A helical minibinder for a Pseudoalteromonas DUF1320 protein

The starting design was an 86-residue, three-helix minibinder, modelled with its first helix lying across a largely helical face of the target, a DUF1320 domain-containing protein from Pseudoalteromonas. Every structure and binding outcome described here was predicted by computation, not measured.

Target sequence: MFVNTQHTVNTLGVNRLVDYANGRFSIGFDAQDITDNDIKTALLVTPETDIQTTVFNWFETASTNVNNTIAGYVAKLELTQAEVDASPLLGIAADLMRYELCNNDADEGLMTRRKNAMQELSKIEAGTIQIKAPSPVASGPIQTKTPSSNFDWARY

Starting binder sequence: SNASGGKLSPEELEYAEERVAAYERIVKYILENDRLSAKERIKRLKTVIKNMKAGLQSGRLPDKLFVALEKVEALVERREAALRAQ

Target residues are always identified as such below, and all others belong to the binder. Early in helix 1, Tyr15 lay against target Tyr99, Glu100 and Arg114, while Glu14 and Glu18 formed salt bridges with that arginine. In the middle, Ala22, Arg25 and Ile26 covered the target helix from Thr69 to Tyr73, and Tyr29 reached target Ala75, Lys76 and Glu78. Another face of helix 1, together with helix 3, held the aromatic residues of the target's C-terminal tail, Phe151, Trp153 and Tyr156. Helix 2 contributed mainly Asn51, against target Asn68.

Each design was made from, and compared with, the best one so far, called the parent sequence. Mutations were carried forward only where stated.

The first design changed Ala54 to Lys and ranked about level with the parent sequence. On helix 2, the alanine had only grazed target Thr61 and Thr64. The longer lysine rested against both, and Glu14 gained a salt bridge with target Lys115, but the extra contact brought no predicted advantage.

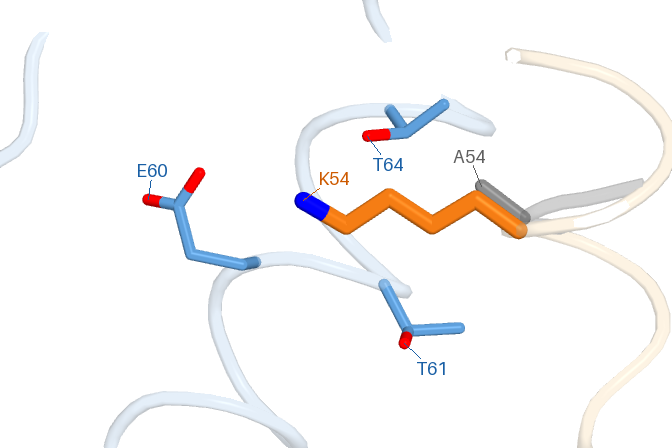
Ala54 to Lys near target Glu60, Thr61 and Thr64, with the old side chain in gray, the new in orange and target residues in blue. Here and below, any dashes link polar atoms that lie close in one sampled model; the text counts only contacts that most of the models share.

Arg19 to Gln, Asp34 to Glu and Leu61 to Ala together ranked worse. Position 19, in helix 1, exchanged a hydrogen bond to target Asn65 for one to target Glu100, and Tyr29 no longer lay against target Glu78. Loop positions 34 and 61 had no lasting contact with the target before or after. Losing a positive charge near the target's Glu100 may have mattered, although the mutations were not separated.

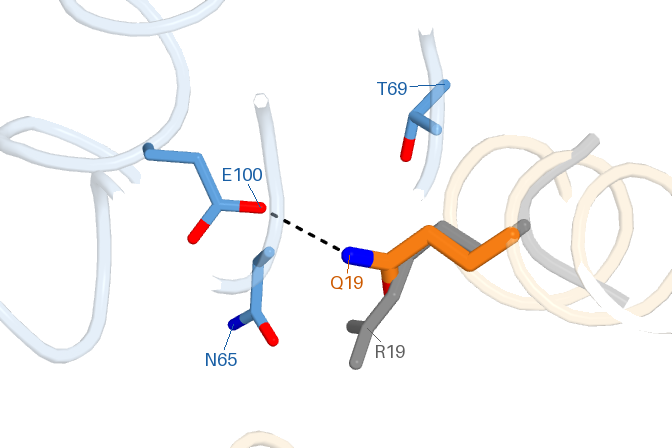
Arg19 to Gln beside target Asn65, Thr69 and Glu100.

With Tyr15 to Glu, Ala21 to Gln and Asn33 to Gln, the design was expected to be a much weaker binder. It could not be placed reliably on the target. Ala21 and Asn33 had only brushed target Tyr73 and Glu78, respectively, so I suspect position 15, where a well-packed ring that hydrogen-bonded to target Glu100 became a carboxylate likely to repel it.

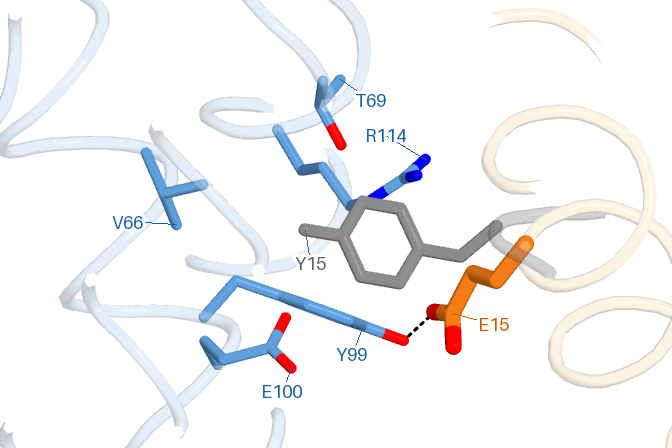
Tyr15 to Glu among target Tyr99, Glu100 and Arg114.

Ala22 to Ser, Ala54 to Lys and Gly55 to Asn together outperformed the parent sequence in silico by a wide margin. Ser22 kept the alanine's fit against target Thr69 and Tyr73 and added hydrogen bonds to the target backbone at Asn68, Thr69 and Gly72. Serine plausibly suits such a close approach between helices because it offers a hydroxyl with little added bulk. On helix 2, Lys54 hydrogen-bonded to target Thr64, and Asn55 to target Asn65, which the glycine had hardly reached.

Nearby, Arg19 gave up its hydrogen bond to target Asn65, settled against target Thr69 and formed a salt bridge with target Glu100. Glu18 gained a backbone hydrogen bond with target Tyr73, while Glu24 came away from target Trp153. Since Lys54 alone had made no difference, the gain probably needed Ser22, Asn55 or both. This design, with all three mutations, became the parent sequence.

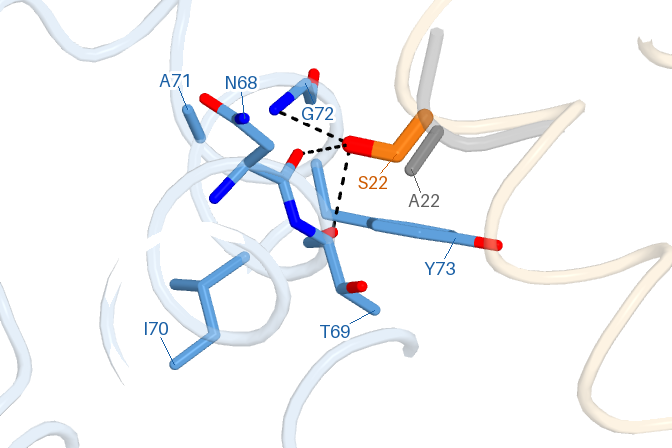
Ala22 to Ser against the target stretch from Asn68 to Tyr73.

Val27 to Met, on its own, was predicted to be very harmful. The valine in helix 1 had supported target Trp153, whereas the methionine found no stable contact. Ala68 and Leu75 in helix 3 also lost that tryptophan, and Glu18 lost its backbone bond with target Tyr73. The compact, branched valine seems to shape a seat for the indole that a longer, flexible chain cannot.

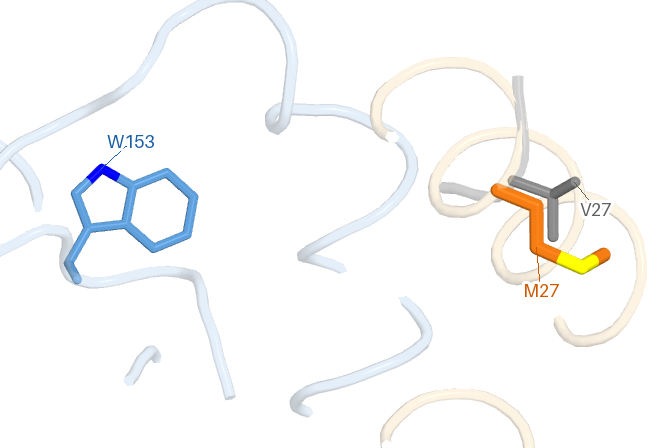
Val27 to Met next to target Trp153.

Changing Glu32 to Leu ranked far worse. At the end of helix 1, the glutamate had made a salt bridge with target Arg155 and had both touched and hydrogen-bonded to target Tyr156. Leucine can provide neither polar interaction, and no dependable binding mode emerged, suggesting that this carboxylate helped secure the target's tail.

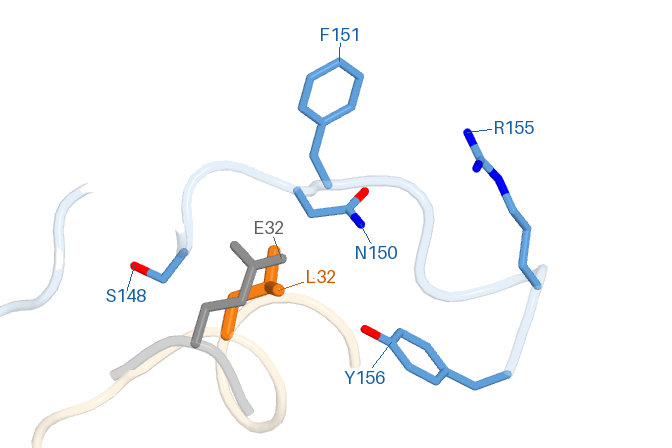
Glu32 to Leu with target Phe151, Arg155 and Tyr156.

The design carrying Ser58 to Gly and Lys71 to Arg underperformed badly in silico. Ser58 in helix 2 had hydrogen-bonded to target Asn65, while the glycine merely skimmed target Arg24. In helix 3, Arg71 lay against target Trp153 as the lysine had, though Ala68 lost contact with that ring. The missing hydroxyl and glycine's tendency to loosen helices offer one explanation, but the arginine may share responsibility.

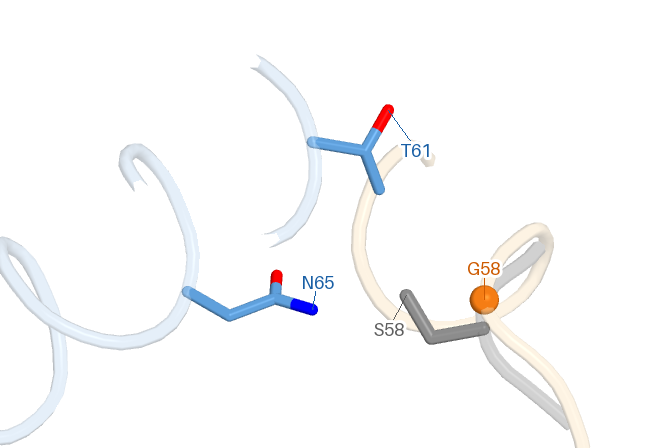
Ser58 to Gly near target Thr61 and Asn65.

Glu18 to Lys was expected to give a far weaker binder. The glutamate had paired with target Arg114, rested on target Met118 and made a backbone hydrogen bond with target Tyr73. After the charge reversal there was no convincing model of the complex, plausibly because the lysine would face a positively charged arginine.

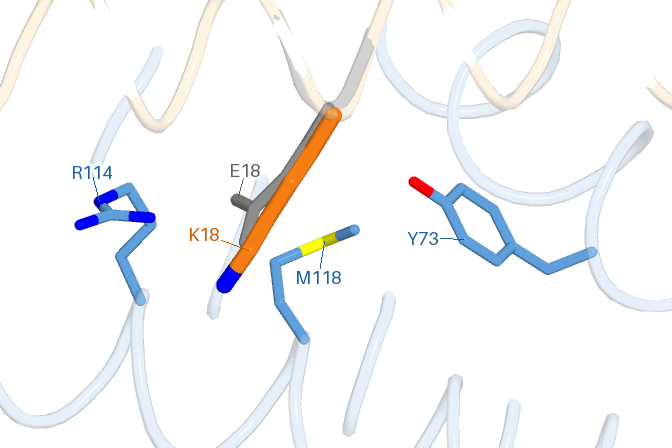
Glu18 to Lys, laid onto the parent sequence's pose, with target Tyr73, Arg114 and Met118.

Combining Glu11 to Leu, Ser22 to Asp and Lys28 to Ala ranked far worse. The binder's position became uncertain. In the parent sequence, Glu11 had touched target Met111, and Lys28 had lain on target Phe151, close to the like charge of target Arg155. An aspartate at 22 would press a negative charge toward backbone carbonyls without serine's ability to donate a hydrogen bond, a likely problem that was not tested alone.

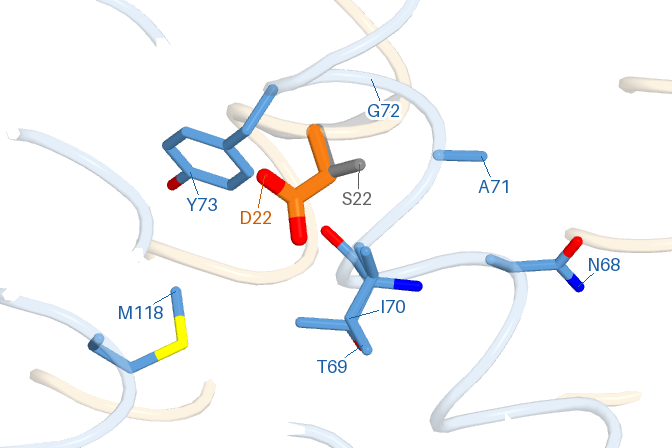
Ser22 to Asp, superposed on the parent sequence's pose, with target Asn68 to Tyr73 and Met118.

Asn33 to Met was predicted to be harmful. Both side chains, in the loop after helix 1, made only glancing contact with target Glu78, so the contacts do not explain the result.

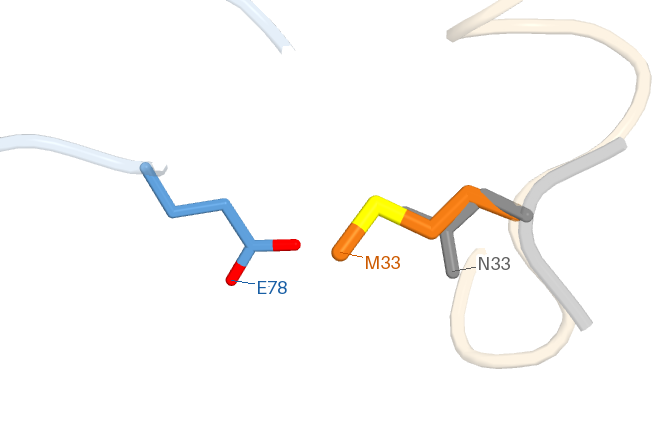
Asn33 to Met beside target Glu78.

Ser22 to Ile with Glu24 to Met greatly underperformed the parent sequence in silico. No trustworthy arrangement of the two proteins was found. Isoleucine has no hydroxyl, and its branched side chain probably crowded the target helix where serine had fitted. Replacing Glu24, which had lain against target Phe151, could have contributed.

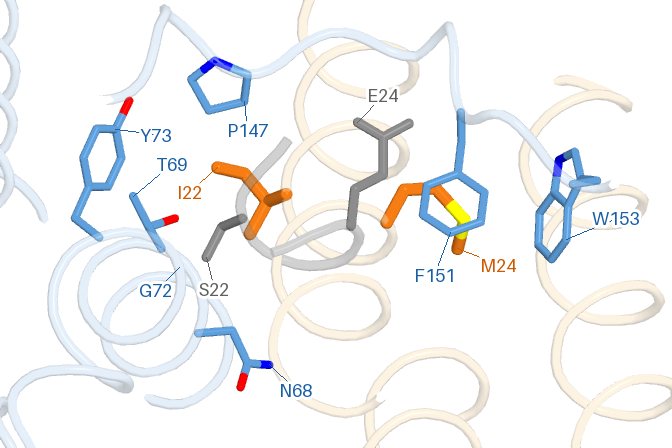
Ser22 to Ile and Glu24 to Met with target Thr69, Gly72, Tyr73 and Phe151.

The single mutation Glu12 to Met ranked far worse. Either residue, early in helix 1, sat at the fringe of target Tyr99 and Asn104. The losses appeared elsewhere: Glu18's backbone bond with target Tyr73, Arg19's contact with target Thr69 and Ser58's hydrogen bond to target Asn65. These suggest a shift in how the binder sat, for which the local contacts give no reason.

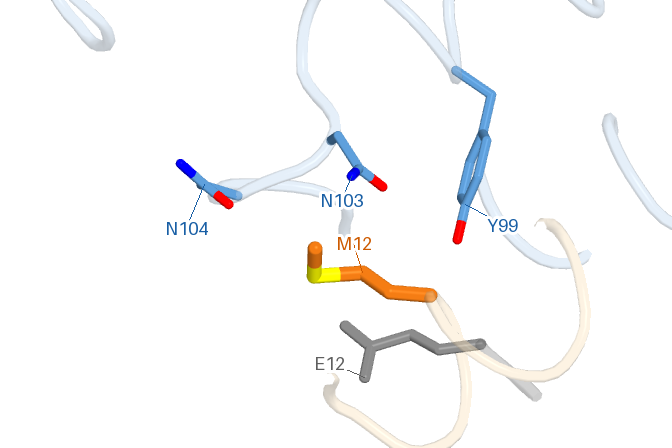
Glu12 to Met near target Tyr99, Asn103 and Asn104.

Glu14 to Arg, Ser22 to Tyr and Asn51 to Ile were jointly predicted to be very harmful. The binder no longer had a well-defined placement, and each mutation offered a possible cause. Arg14 put a positive charge where glutamate had paired with target Arg114, Tyr22 brought a large ring into a tight junction, and Ile51 could not reproduce the asparagine's hydrogen bond to target Asn68.

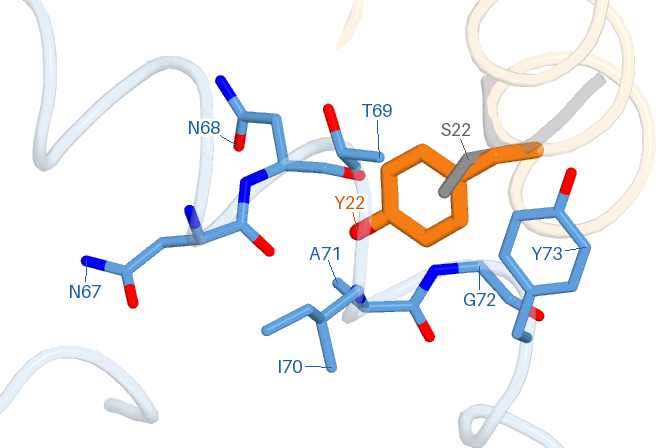
Ser22 to Tyr, overlaid on the parent sequence's pose, along target Asn67 to Tyr73.

A design with Tyr29 to Ile and Asn51 to Met was expected to be a much weaker binder. Tyr29 had spread over target Ala75, Lys76 and Glu78 and hydrogen-bonded to the glutamate, while Asn51 had bonded to target Asn68. Both replacements removed the polar groups involved, and isoleucine also lacks the ring's reach, which may be why the complex could not be modelled with confidence.

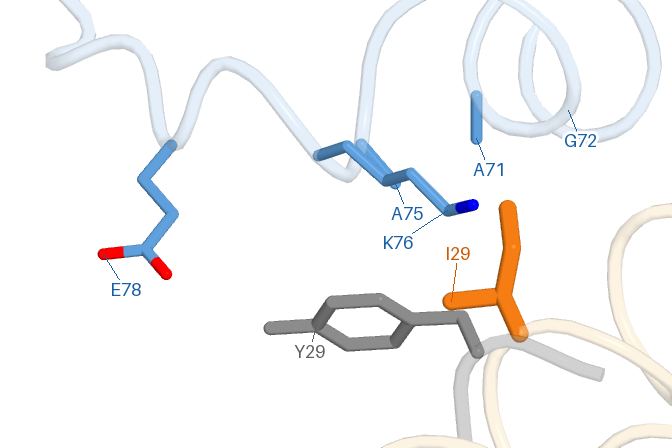
Tyr29 to Ile with target Ala75, Lys76 and Glu78.

Pairing Ser22 to Phe with Asn51 to Ile ranked far worse. Again the binder had no reliable position. Neither new side chain could form the hydrogen bonds made at and around target Asn68, and phenylalanine was probably too large for position 22, though the two effects cannot be told apart.

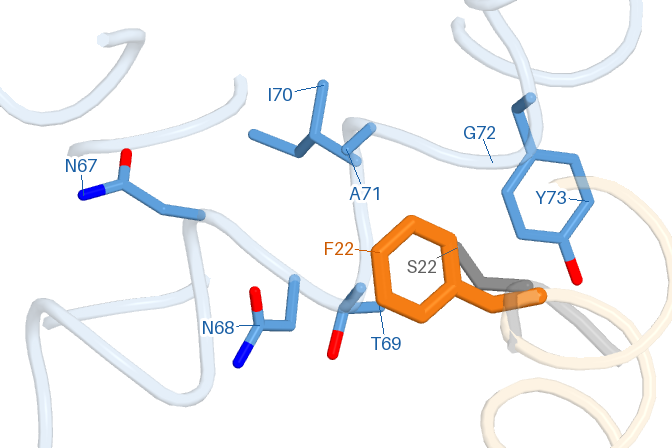
Ser22 to Phe, placed in the parent sequence's pose, along target Asn67 to Tyr73.

Pro62 to Val together with Val72 to Ala was predicted to be helpful. Loop position 62 had no persistent target contact in either form, and Ala72 in helix 3 still met target Trp153. Lys54 gained contact with target Thr61, yet Glu14 lost its salt bridge with target Arg114, and hydrogen bonds from Tyr15 to target Glu100 and from Asn55 to target Asn65 dropped out. A less constrained loop or more room for the tryptophan might have helped, but the contacts give no clear account. Both mutations entered the parent sequence.

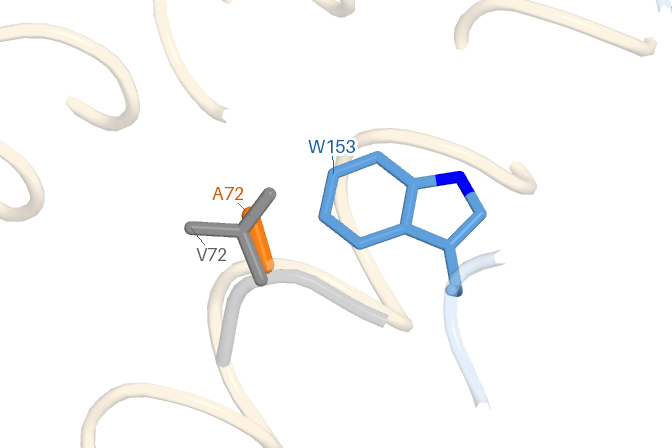
Val72 to Ala next to target Trp153.

Leu61 to Ala, this time alone, ranked better and was carried forward. Neither loop residue engaged the target consistently, and Glu18 lost its salt bridge with target Arg114, so any benefit was presumably indirect. The same mutation had been part of the unsuccessful design with Gln19 and Glu34. That points toward those two as the earlier problem, although the parent sequence had since changed.

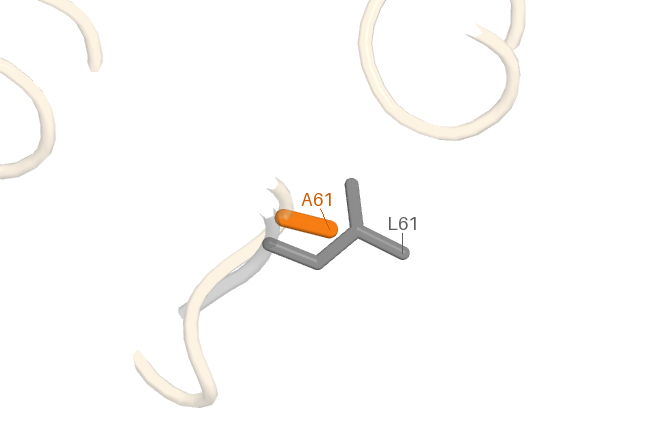
Leu61 to Ala, with no target residue close enough to be drawn.

Val27 to Met, Asp34 to Glu and Lys64 to Ala together underperformed heavily in silico. Val27 had by now been touching both target Phe151 and Trp153, and methionine retained only the tryptophan. Glu18's backbone bond with target Tyr73 and Arg19's hydrogen bond to target Thr69 also disappeared. Positions 34 and 64 made no sustained target contact before or after, so Met27, already harmful alone, was the likeliest cause.

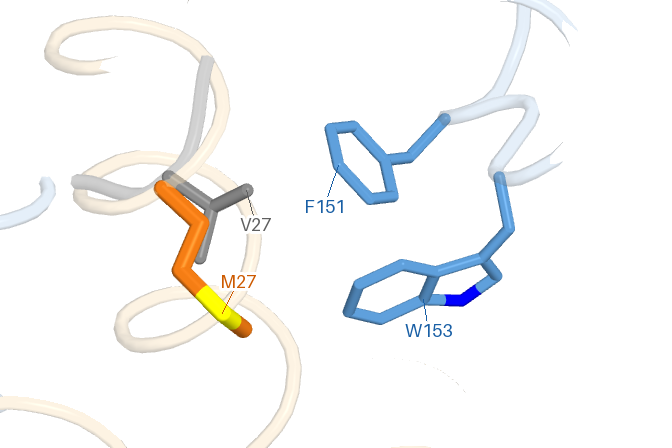
Val27 to Met with target Phe151 and Trp153.

The best design overall was the one obtained by adding Leu61 to Ala to a parent sequence that already carried Ala22 to Ser, Ala54 to Lys, Gly55 to Asn, Pro62 to Val and Val72 to Ala. It ranked far better than the starting design, and its interface was predicted with confidence.

Final binder sequence: SNASGGKLSPEELEYAEERVASYERIVKYILENDRLSAKERIKRLKTVIKNMKKNLQSGRAVDKLFVALEKAEALVERREAALRAQ

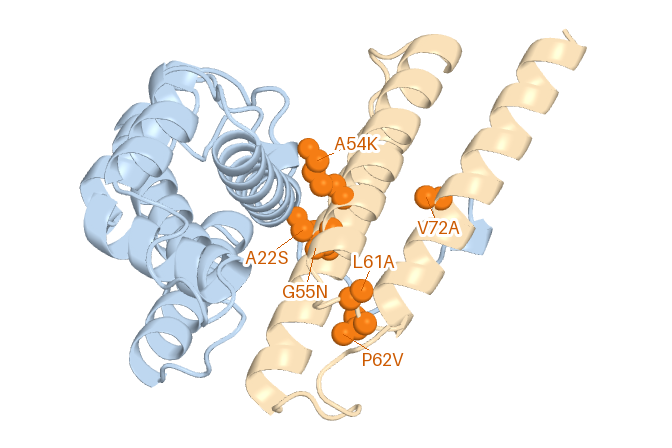
The whole final complex, with the target in pale blue, the binder in pale orange and side chains that differ from the start as orange spheres.

For this target, the predictions favor a binder helix that approaches target Asn68 to Tyr73 closely, with a small residue at position 22. Alanine was accommodated, and serine, which bonded to the target backbone, featured in the best designs. Every design with Asp, Ile, Tyr or Phe there ranked far worse, though each carried other mutations. Around that center, the favored designs had tyrosines at 15 and 29, Ile26 against target Ala71 and Gly72, and Arg19 and Arg25 paired with target Glu100 and Glu125. Glutamate was strongly preferred to lysine at 18, near target Arg114, even though the salt bridge itself proved dispensable.

On helix 2, the predictions favor polar side chains at 51, 54 and 55, facing the target's threonines and asparagines, and probably serine at 58. For the target's aromatic tail they favor a compact valine at 27, nonpolar support from Leu31, Ala72 and Leu75, and a glutamate at 32 to hydrogen-bond with target Tyr156. They argue against methionine at 27 and against trading hydrogen-bonding side chains for hydrophobic ones. Positions with little or no target contact mattered too, with methionine disfavored at 12 and 33, and alanine preferred to leucine at 61.